# Designing an antibody against a HicB-like antitoxin

The target is a HicB-like antitoxin domain protein from the Terrabacteria group.

Target sequence: MRRFAVVLTPDLQDGGYVVTVPSLPGCVTEGDTVEEALANAKDAIALYLQYLNDKGEVPPLDPQSIVATVEVD

The binder is an antibody Fv, with a heavy chain (HC) and a light chain (LC).

Starting design: VH: DVQLQESGPGLVKPSQSLSLTCTVTGYSITRFYLLNWIRQFPGNKLEWMGYISYDGRTRYNPSLKSRISITRDTSKNQFFLQLNSVTTEDTATYYCAIQLFIDQYWGQGTLVTVSA VL: DIVLTQSPTIMSVSPGEKVTLTCSASSSVSTNELYWYQQKPGSSPKVWIYSTSNLASGVPARFSGSGSGTSYSLTISSMEAEDAASYFCLQQSKGLWTFGGGTKLELK

Co-folded model of the target and the binder:
Amino acid sequence: MRRFAVVLTPDLQDGGYVVTVPSLPGCVTEGDTVEEALANAKDAIALYLQYLNDKGEVPPLDPQSIVATVEVD
Amino acid sequence: DVQLQESGPGLVKPSQSLSLTCTVTGYSITRFYLLNWIRQFPGNKLEWMGYISYDGRTRYNPSLKSRISITRDTSKNQFFLQLNSVTTEDTATYYCAIQLFIDQYWGQGTLVTVSA
Amino acid sequence: DIVLTQSPTIMSVSPGEKVTLTCSASSSVSTNELYWYQQKPGSSPKVWIYSTSNLASGVPARFSGSGSGTSYSLTISSMEAEDAASYFCLQQSKGLWTFGGGTKLELK
């Protein structure tokens, strides 16, 4: 089982969320709810990994990413 | 071998709608990818207009959202751009492009002139 | 809204000289979603560098890319005649695409 960090960004114009995957360039999806966005992300990541495999490339390992927020004035 | 070809009228009158077709060969548009429309103005500036995704969801450039529609016909392996209420400022070369994760395939572009 | 600024608009360079093209973002952008495109007259743009520093297939090794946050660059170690073209940066952060205004690179 491989784990991938994902970032969900609210879509303020259309509602829902856009999902990006920091370790997988160009892997973008979306969903109307957090649950749907995560499910769609799982599918998109699986397709991305299959694409890399078909090209004979080794996917990156998850570097144990940390997601944090900081305050600035 | 993925190939994209834009087609449609080269001349459109102001206040009318611009409609373009992207015909895709060598790859099914129902697979995991984003189907984009991009335009290039005189003076070479590029503007992303929006995409339709493999599952039919759309996302548009906020500056165009009131006037744009992107649709597809999976049985013909085509996707479409409609831009309503055009002005001379919409004169540009229009490209369709497929993003397959990090790989991108672009059409040759088609010039659309908006002129009275 | 993220704005990508490329300056100068036109750059003239002699053969063999080192070239550095810059792309400045109005706010921080993800390095894995920053692209460079090459466009020659009469052709569509082509992805030249993806994810800040990875060369697209067929791109000569004299090209490199670097940057982070708000400052990114494309470098040619030694200018060749075939490198004369327009170069655009693109960011795709948060699923929206933003192009820079481009730099036309000319052979002096």
């Amino acid at each position: 089982m491989r784990r991938f960090a994902v970032v969900l960004t609210p879509d303020l114009q259309d509602g829902g969320y856009v999902v990006t995957v920091p370790s997988l360039p160009g892997c973008v999806t979306e969903g109307d709810t957090v649950e749907e966005a995560l499910a769609n992300a799982k599918d998109a990541i699986a397709l991305y990994l299959q694409y890399l495999n078909d090209k004979g490339e080794v996917p990156p390992l998850d570097p144990q990413s940390i997601v944090a927020t900081v305050e600035v004035d | 071998d993925v190939q994209l070809q834009e087609s449609g009228p080269g001349l459109v009158k102001p206040s009318q709608s611009l409609s373009l077709t992207c015909t895709v060969t060598g790859y099914s548009i129902t697979r995991f990818y984003l189907l984009n429309w991009i335009r290039q103005f005189p003076g070479n500036k590029l503007e992303w207009m929006g995409y339709i995704s493999y599952d039919g969801r759309t996302r548009y450039n906020p500056s165009l959202k009131s006037r744009i529609s992107i649709t597809r016909d999976t049985s013909k392996n085509q996707f479409f751009l409609q831009l309503n209420s055009v002005t001379t400022e919409d004169t540009a070369t229009y490209y369709c492009a497929i993003q397959l994760f990090i790989d991108q395939y672009w059409g040759q572009g088609t010039l659309v002139t908006v002129s009275a | 809204d993220i704005v990508l600024t490329q300056s100068p608009t036109i750059m003239s360079v002699s053969p063999g000289e080192k070239v550095t093209l810059t792309c400045s973002a109005s706010s921080s952008v993800s390095t894995n979603e920053l692209y460079w495109y090459q466009q020659k007259p009469g052709s569509s743009p082509k992805v030249w560098i993806y994810s800040t520093s990875n060369l697209a297939s067929g791109v000569p090794a004299r090209f490199s890319g670097s940057g982070s946050g708000t400052s990114y660059s494309l470098t040619i170690s030694s200018m060749e005649a075939e490198d004369a073209a327009s170069y655009f940066c693109l960011q795709q952060s948060k699923g929206l695409w933003t192009f820079g205004g481009g730099t036309k690179l000319e052979l002096k």

The site spans a helical face bearing L47, Y48 and Y51, a loop around P25, and strands carrying D11, V28 and E30. Binder residues are marked HC or LC, and unmarked residues are the target's. Numbering is sequential along each chain.

All structures and outcomes here are computed rather than measured. Each design is compared with the working design, the best one so far.

## HC F101P

True or false: HC F101P would outperform the starting design.

Prediction: True, it would, and it becomes the working design.

In CDR-H3, the phenylalanine lies against C27, L47, Y48 and Y51. Proline keeps the tyrosine contacts and adds a backbone hydrogen bond to Y48, perhaps because its ring restrains the loop. HC Y27 and HC Y54 also reach the helix, while HC I102 leaves P25.

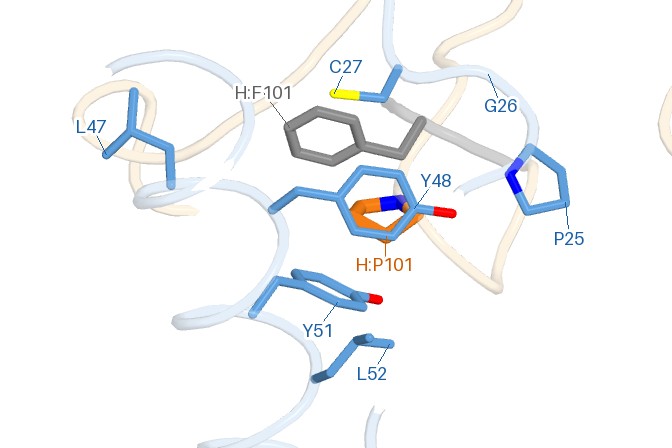
HC F101P near Y48 and Y51, with the old side chain gray, the new one orange and target residues blue. Each close-up shows one of several predicted models, with close polar atoms joined by dashes; the text goes by what most predictions agree on, which may be fewer bonds.

## HC L100G + HC P101I + LC E33N

Which direction does binding move with HC L100G + HC P101I + LC E33N?

Prediction: Sharply downward.

No reliable pose emerges. Glycine removes the side chain resting on Y51, isoleucine replaces the proline beside Y48, and asparagine removes a charge near P25. A looser CDR-H3 is one possible cause.

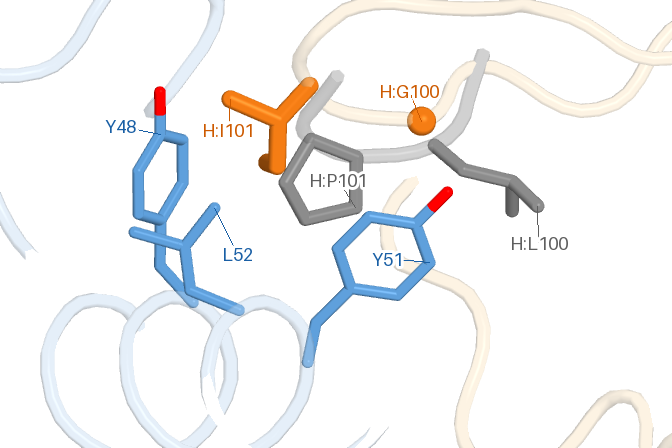
HC L100G and HC P101I beside Y48, Y51 and L52.

## HC F32Y + HC I102L

Should HC F32Y + HC I102L be considered a gain-of-binding variant?

Prediction: Yes, it gains binding, and both substitutions carry forward.

In CDR-H1, tyrosine preserves the ring's packing against C27, L47 and Y48, and its hydroxyl adds hydrogen bonds to the backbone of G26 and V28. HC L102 keeps isoleucine's contacts with Y51, L52 and E57 and also reaches K55. Either substitution could account for the gain.

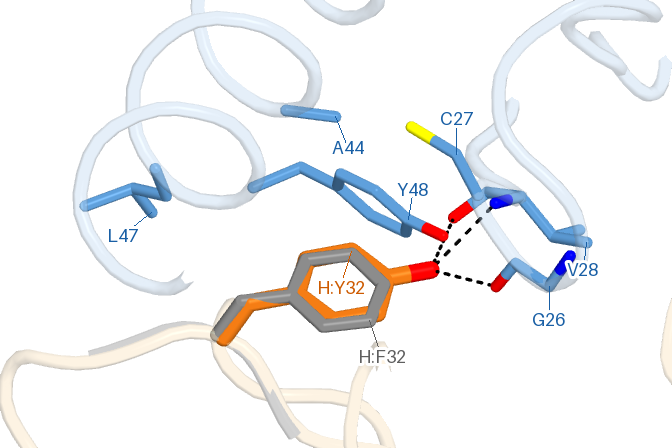
HC F32Y among G26, C27, V28, L47 and Y48.

## HC Y32F + HC L100F + HC P101F

True or false: HC Y32F + HC L100F + HC P101F would beat the working design.

Prediction: False, it would fall far short.

The pose shifts, and the hydrogen bonds to G26, V28 and Y48 disappear. HC F100 only touches Y51, as leucine did. New salt bridges from CDR-H2 to D11 and D32 apparently cannot compensate.

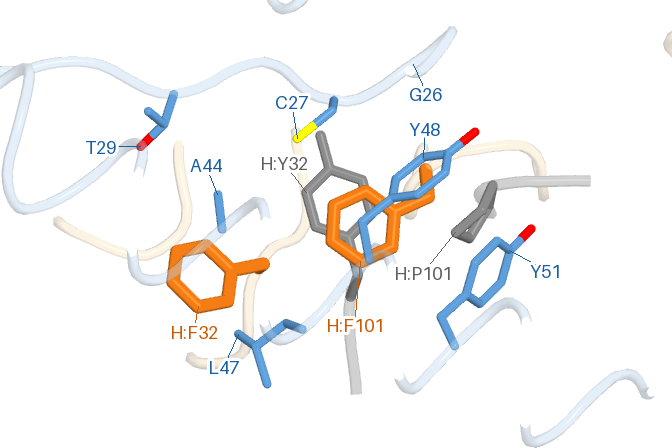
HC Y32F and HC P101F near C27, L47, Y48 and Y51.

## HC Y32W + HC L102H

Which way does binding move with HC Y32W + HC L102H?

Prediction: Steeply downward.

The antibody cannot be placed with confidence. Tryptophan is bulkier than tyrosine and lacks the hydroxyl that reached G26 and V28, while histidine puts a polar ring where leucine met Y51 and L52. Either might spoil the fit.

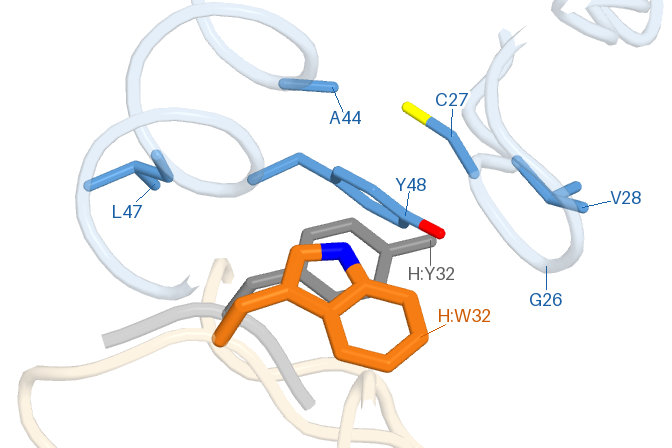
HC Y32W laid onto the working design's pose, near G26, V28 and L47.

## HC P101A

Does HC P101A count as a gain-of-binding variant?

Prediction: No, it loses binding.

Alanine still touches Y48 and Y51, but the backbone hydrogen bond to Y48 is gone. HC L102 slides from the helix toward P25, and HC D103 pairs with K55. This suggests that proline contributes loop shape as well as small size.

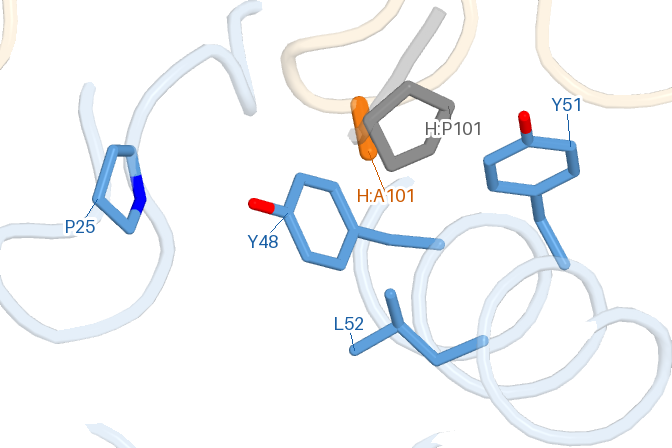
HC P101A with P25, Y48, Y51 and L52.

## HC Y27F + HC R57Y + HC L100F

True or false: HC Y27F + HC R57Y + HC L100F would outperform the working design.

Prediction: False, it would underperform badly.

Tyrosine cannot reproduce the salt bridge from HC R57, in CDR-H2, to E36. The other substitutions alter side chains that rest on Y51. Without a dependable pose, the blame cannot be divided.

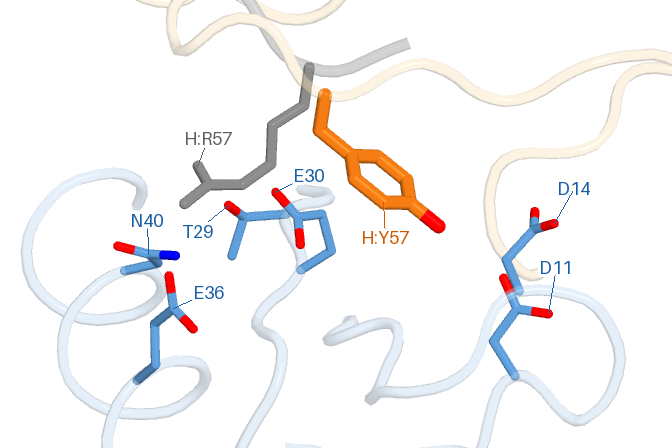
HC R57Y near E30, E36 and N40.

## HC Y32F + HC R57Y + HC L100F

Where does binding go with HC Y32F + HC R57Y + HC L100F?

Prediction: Far downward.

This design removes the hydroxyl that bonds to G26 and V28 and the charge that pairs with E36, while adding bulk beside Y51. Its pose is again uncertain. HC L100F recurs in large losses, but never alone, so its own effect is unknown.

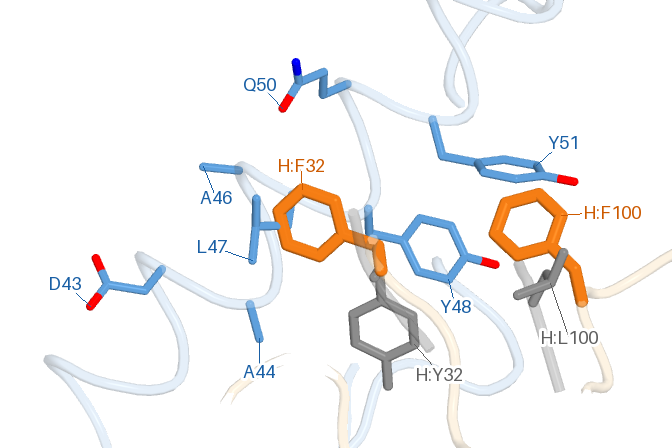
HC Y32F and HC L100F laid onto the working design's pose, beside L47, Y48 and Y51.

## HC P101F

Is HC P101F a gain-of-binding variant?

Prediction: No, binding weakens.

Restoring phenylalanine recovers contact with C27 and L47 but gives up the hydrogen bond to Y48. HC Y27, HC Y32 and HC Y54 each lose packing on the helix. In this setting, those losses seem to outweigh new salt bridges to D11 and K55.

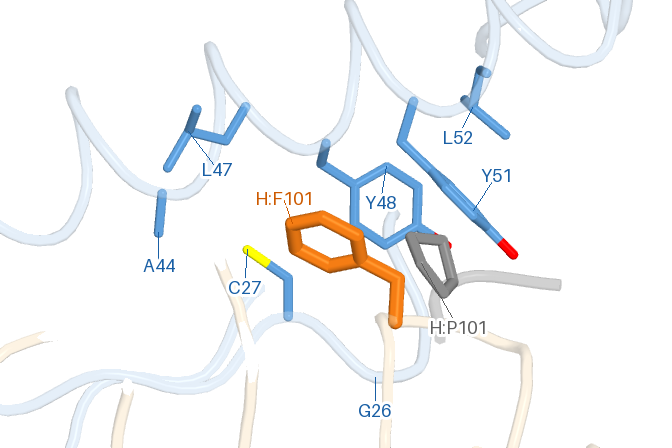
HC P101F against C27, L47, Y48 and Y51.

## HC L34K + LC G95E

True or false: HC L34K + LC G95E would bind better than the working design.

Prediction: False, it would do much worse.

HC L34 only grazes G26, and LC G95, in CDR-L3, only brushes V28. Both become charged, and no trustworthy pose results. Burying a charge without a partner is costly, which may be the trouble here.

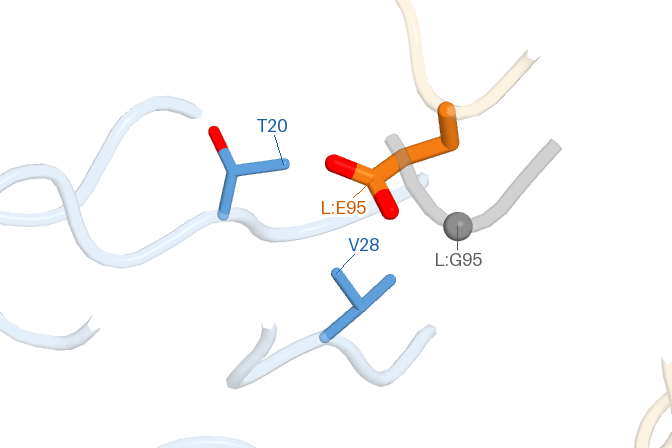
LC G95E near T20 and V28.

## HC D55L + HC R57K + HC P101F

Which direction does binding move with HC D55L + HC R57K + HC P101F?

Prediction: Sharply upward, making this the working design.

In CDR-H2, HC D55 hardly reaches T29, whereas leucine settles against E30 and N40. Lysine keeps arginine's contact with E30 but not its salt bridge to E36. The pose shifts, with HC S53 now hydrogen bonding to E30 and HC Y54 to T29. HC Y32 moves off L47 onto V28, and HC F101 trades proline's hydrogen bond for packing on C27 and L47.

HC P101F alone was a loss, so the CDR-H2 pair probably drives the gain or changes what suits CDR-H3. Removing a negative charge near E30 may help, though neither CDR-H2 substitution is tested separately.

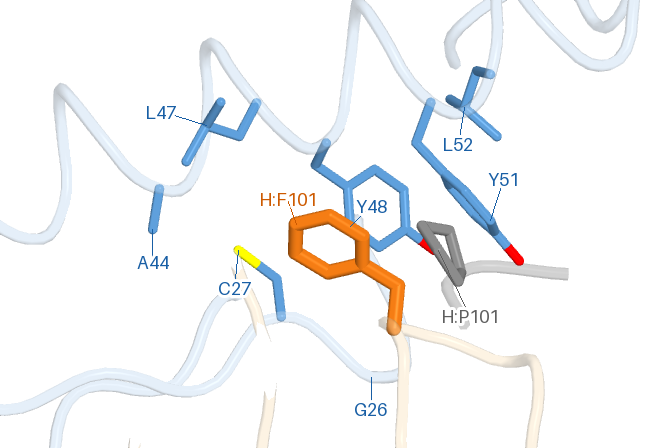
HC P101F with C27, A44, L47, Y48 and Y51.

## HC Y32H

Should HC Y32H be considered a gain-of-binding variant?

Prediction: No, it loses binding.

Histidine keeps the hydrogen bond to the V28 backbone but leans on A44 instead of V28. The bond alone appears insufficient, and tyrosine's larger ring may fill this spot better.

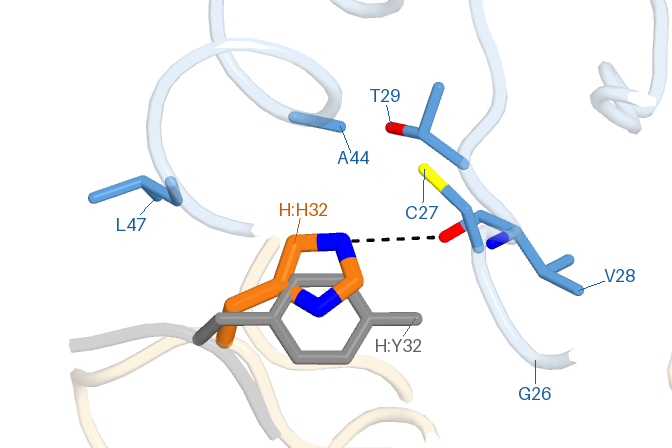
HC Y32H near V28 and A44.

## HC L34Y

True or false: HC L34Y would outperform the working design.

Prediction: False, the two would roughly tie, so leucine stays.

Where leucine only skims V28, tyrosine packs against it and hydrogen bonds to E30. The contacts do not explain why this brings no gain.

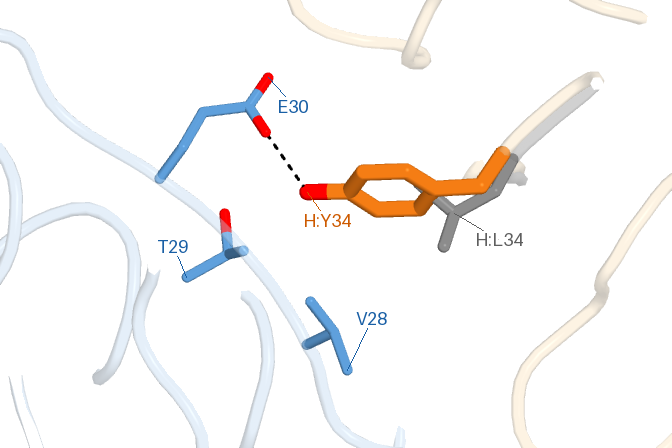
HC L34Y beside V28, T29 and E30.

## HC R59K + HC L102W + LC G95D

Which way does binding move with HC R59K + HC L102W + LC G95D?

Prediction: Downward.

Lysine keeps arginine's salt bridge to D11 and adds D14, but leaves V18. Tryptophan lies against Y48, Y51 and L52, giving up leucine's P25 contact and backbone hydrogen bond to Y51. LC D95 touches V18 but sits close to the likewise negative D11. Repulsion and the altered CDR-H3 contacts are both plausible causes.

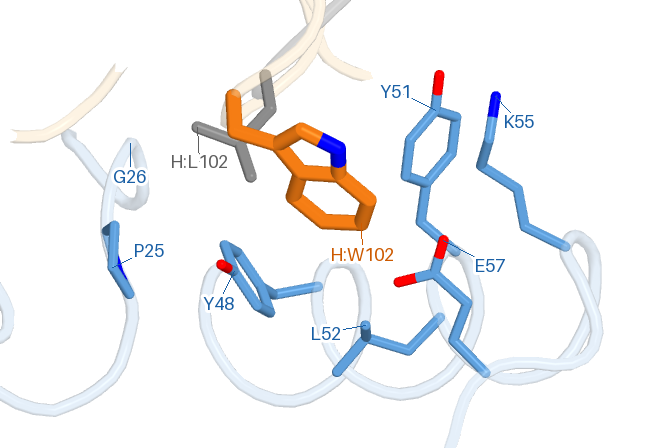
HC L102W among P25, Y48, Y51 and L52.

## HC L34Y + HC L100Y

Does HC L34Y + HC L100Y qualify as a gain-of-binding variant?

Prediction: No, binding is about level, and neither substitution is kept.

HC Y34 again reaches V28 and E30, and HC Y100 rests on Y51, which leucine now scarcely meets. HC K57 also bonds to the backbone of D14 and G15. This pose seems to accommodate the larger rings without profiting from them.

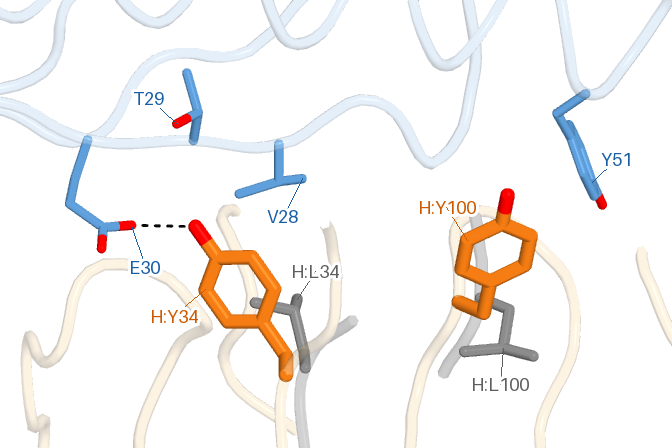
HC L34Y and HC L100Y with V28, E30 and Y51.

## HC D103E

True or false: HC D103E would beat the working design.

Prediction: False, it would underperform.

The longer CDR-H3 side chain stays against Y51 and gains a salt bridge to K55, but neighboring HC L102 loses its backbone hydrogen bond to Y51. That bond, or the loop shape behind it, may be worth more than the charge pair.

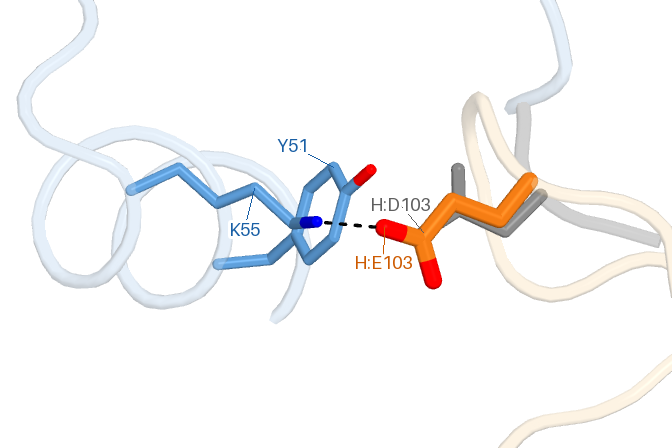
HC D103E beside Y51 and K55.

## The resulting antibody

The best design comes from HC D55L + HC R57K + HC P101F and is predicted to bind far better than the start, with a confidently modelled interface. Because HC position 101 returns to phenylalanine, the net change is HC F32Y + HC D55L + HC R57K + HC I102L.

Final design: VH: DVQLQESGPGLVKPSQSLSLTCTVTGYSITRYYLLNWIRQFPGNKLEWMGYISYLGKTRYNPSLKSRISITRDTSKNQFFLQLNSVTTEDTATYYCAIQLFLDQYWGQGTLVTVSA VL: DIVLTQSPTIMSVSPGEKVTLTCSASSSVSTNELYWYQQKPGSSPKVWIYSTSNLASGVPARFSGSGSGTSYSLTISSMEAEDAASYFCLQQSKGLWTFGGGTKLELK

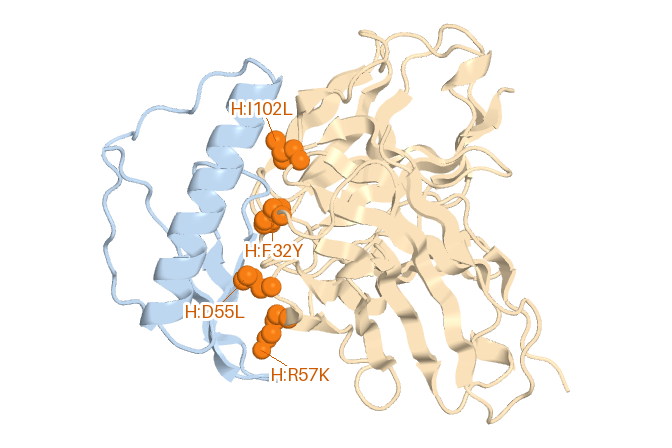
The whole final complex, with the target pale blue, the binder pale orange and side chains that differ from the start as orange spheres.

## What this target wants from a binder

Along the strand from V28 to E30, the predictions favor hydrogen bonds backed by packing. HC position 32 does best as tyrosine. In CDR-H2, the favored arrangement is nonpolar HC L55 together with HC K57, while HC S53 and HC Y54 bond to E30 and T29. Positive HC R59 and HC K65 meet the acidic D11 and D14.

On the helix and nearby loop, they favor hydrophobic CDR-H3 residues: HC F101 across C27, L47, Y48 and Y51, and HC L102 on P25 with its backbone bonded to Y51. The choice at HC position 101 depends on context, since proline beats phenylalanine before CDR-H2 changes. LC N32 and LC K94 add contacts at P22, P25 and T9.

The predictions argue against replacing HC Y32 or lengthening HC D103. Less certainly, because the substitutions come in groups, they disfavor new charges at HC position 34 and LC position 95. An extra contact is no guarantee of better predicted binding, especially when it costs a backbone hydrogen bond.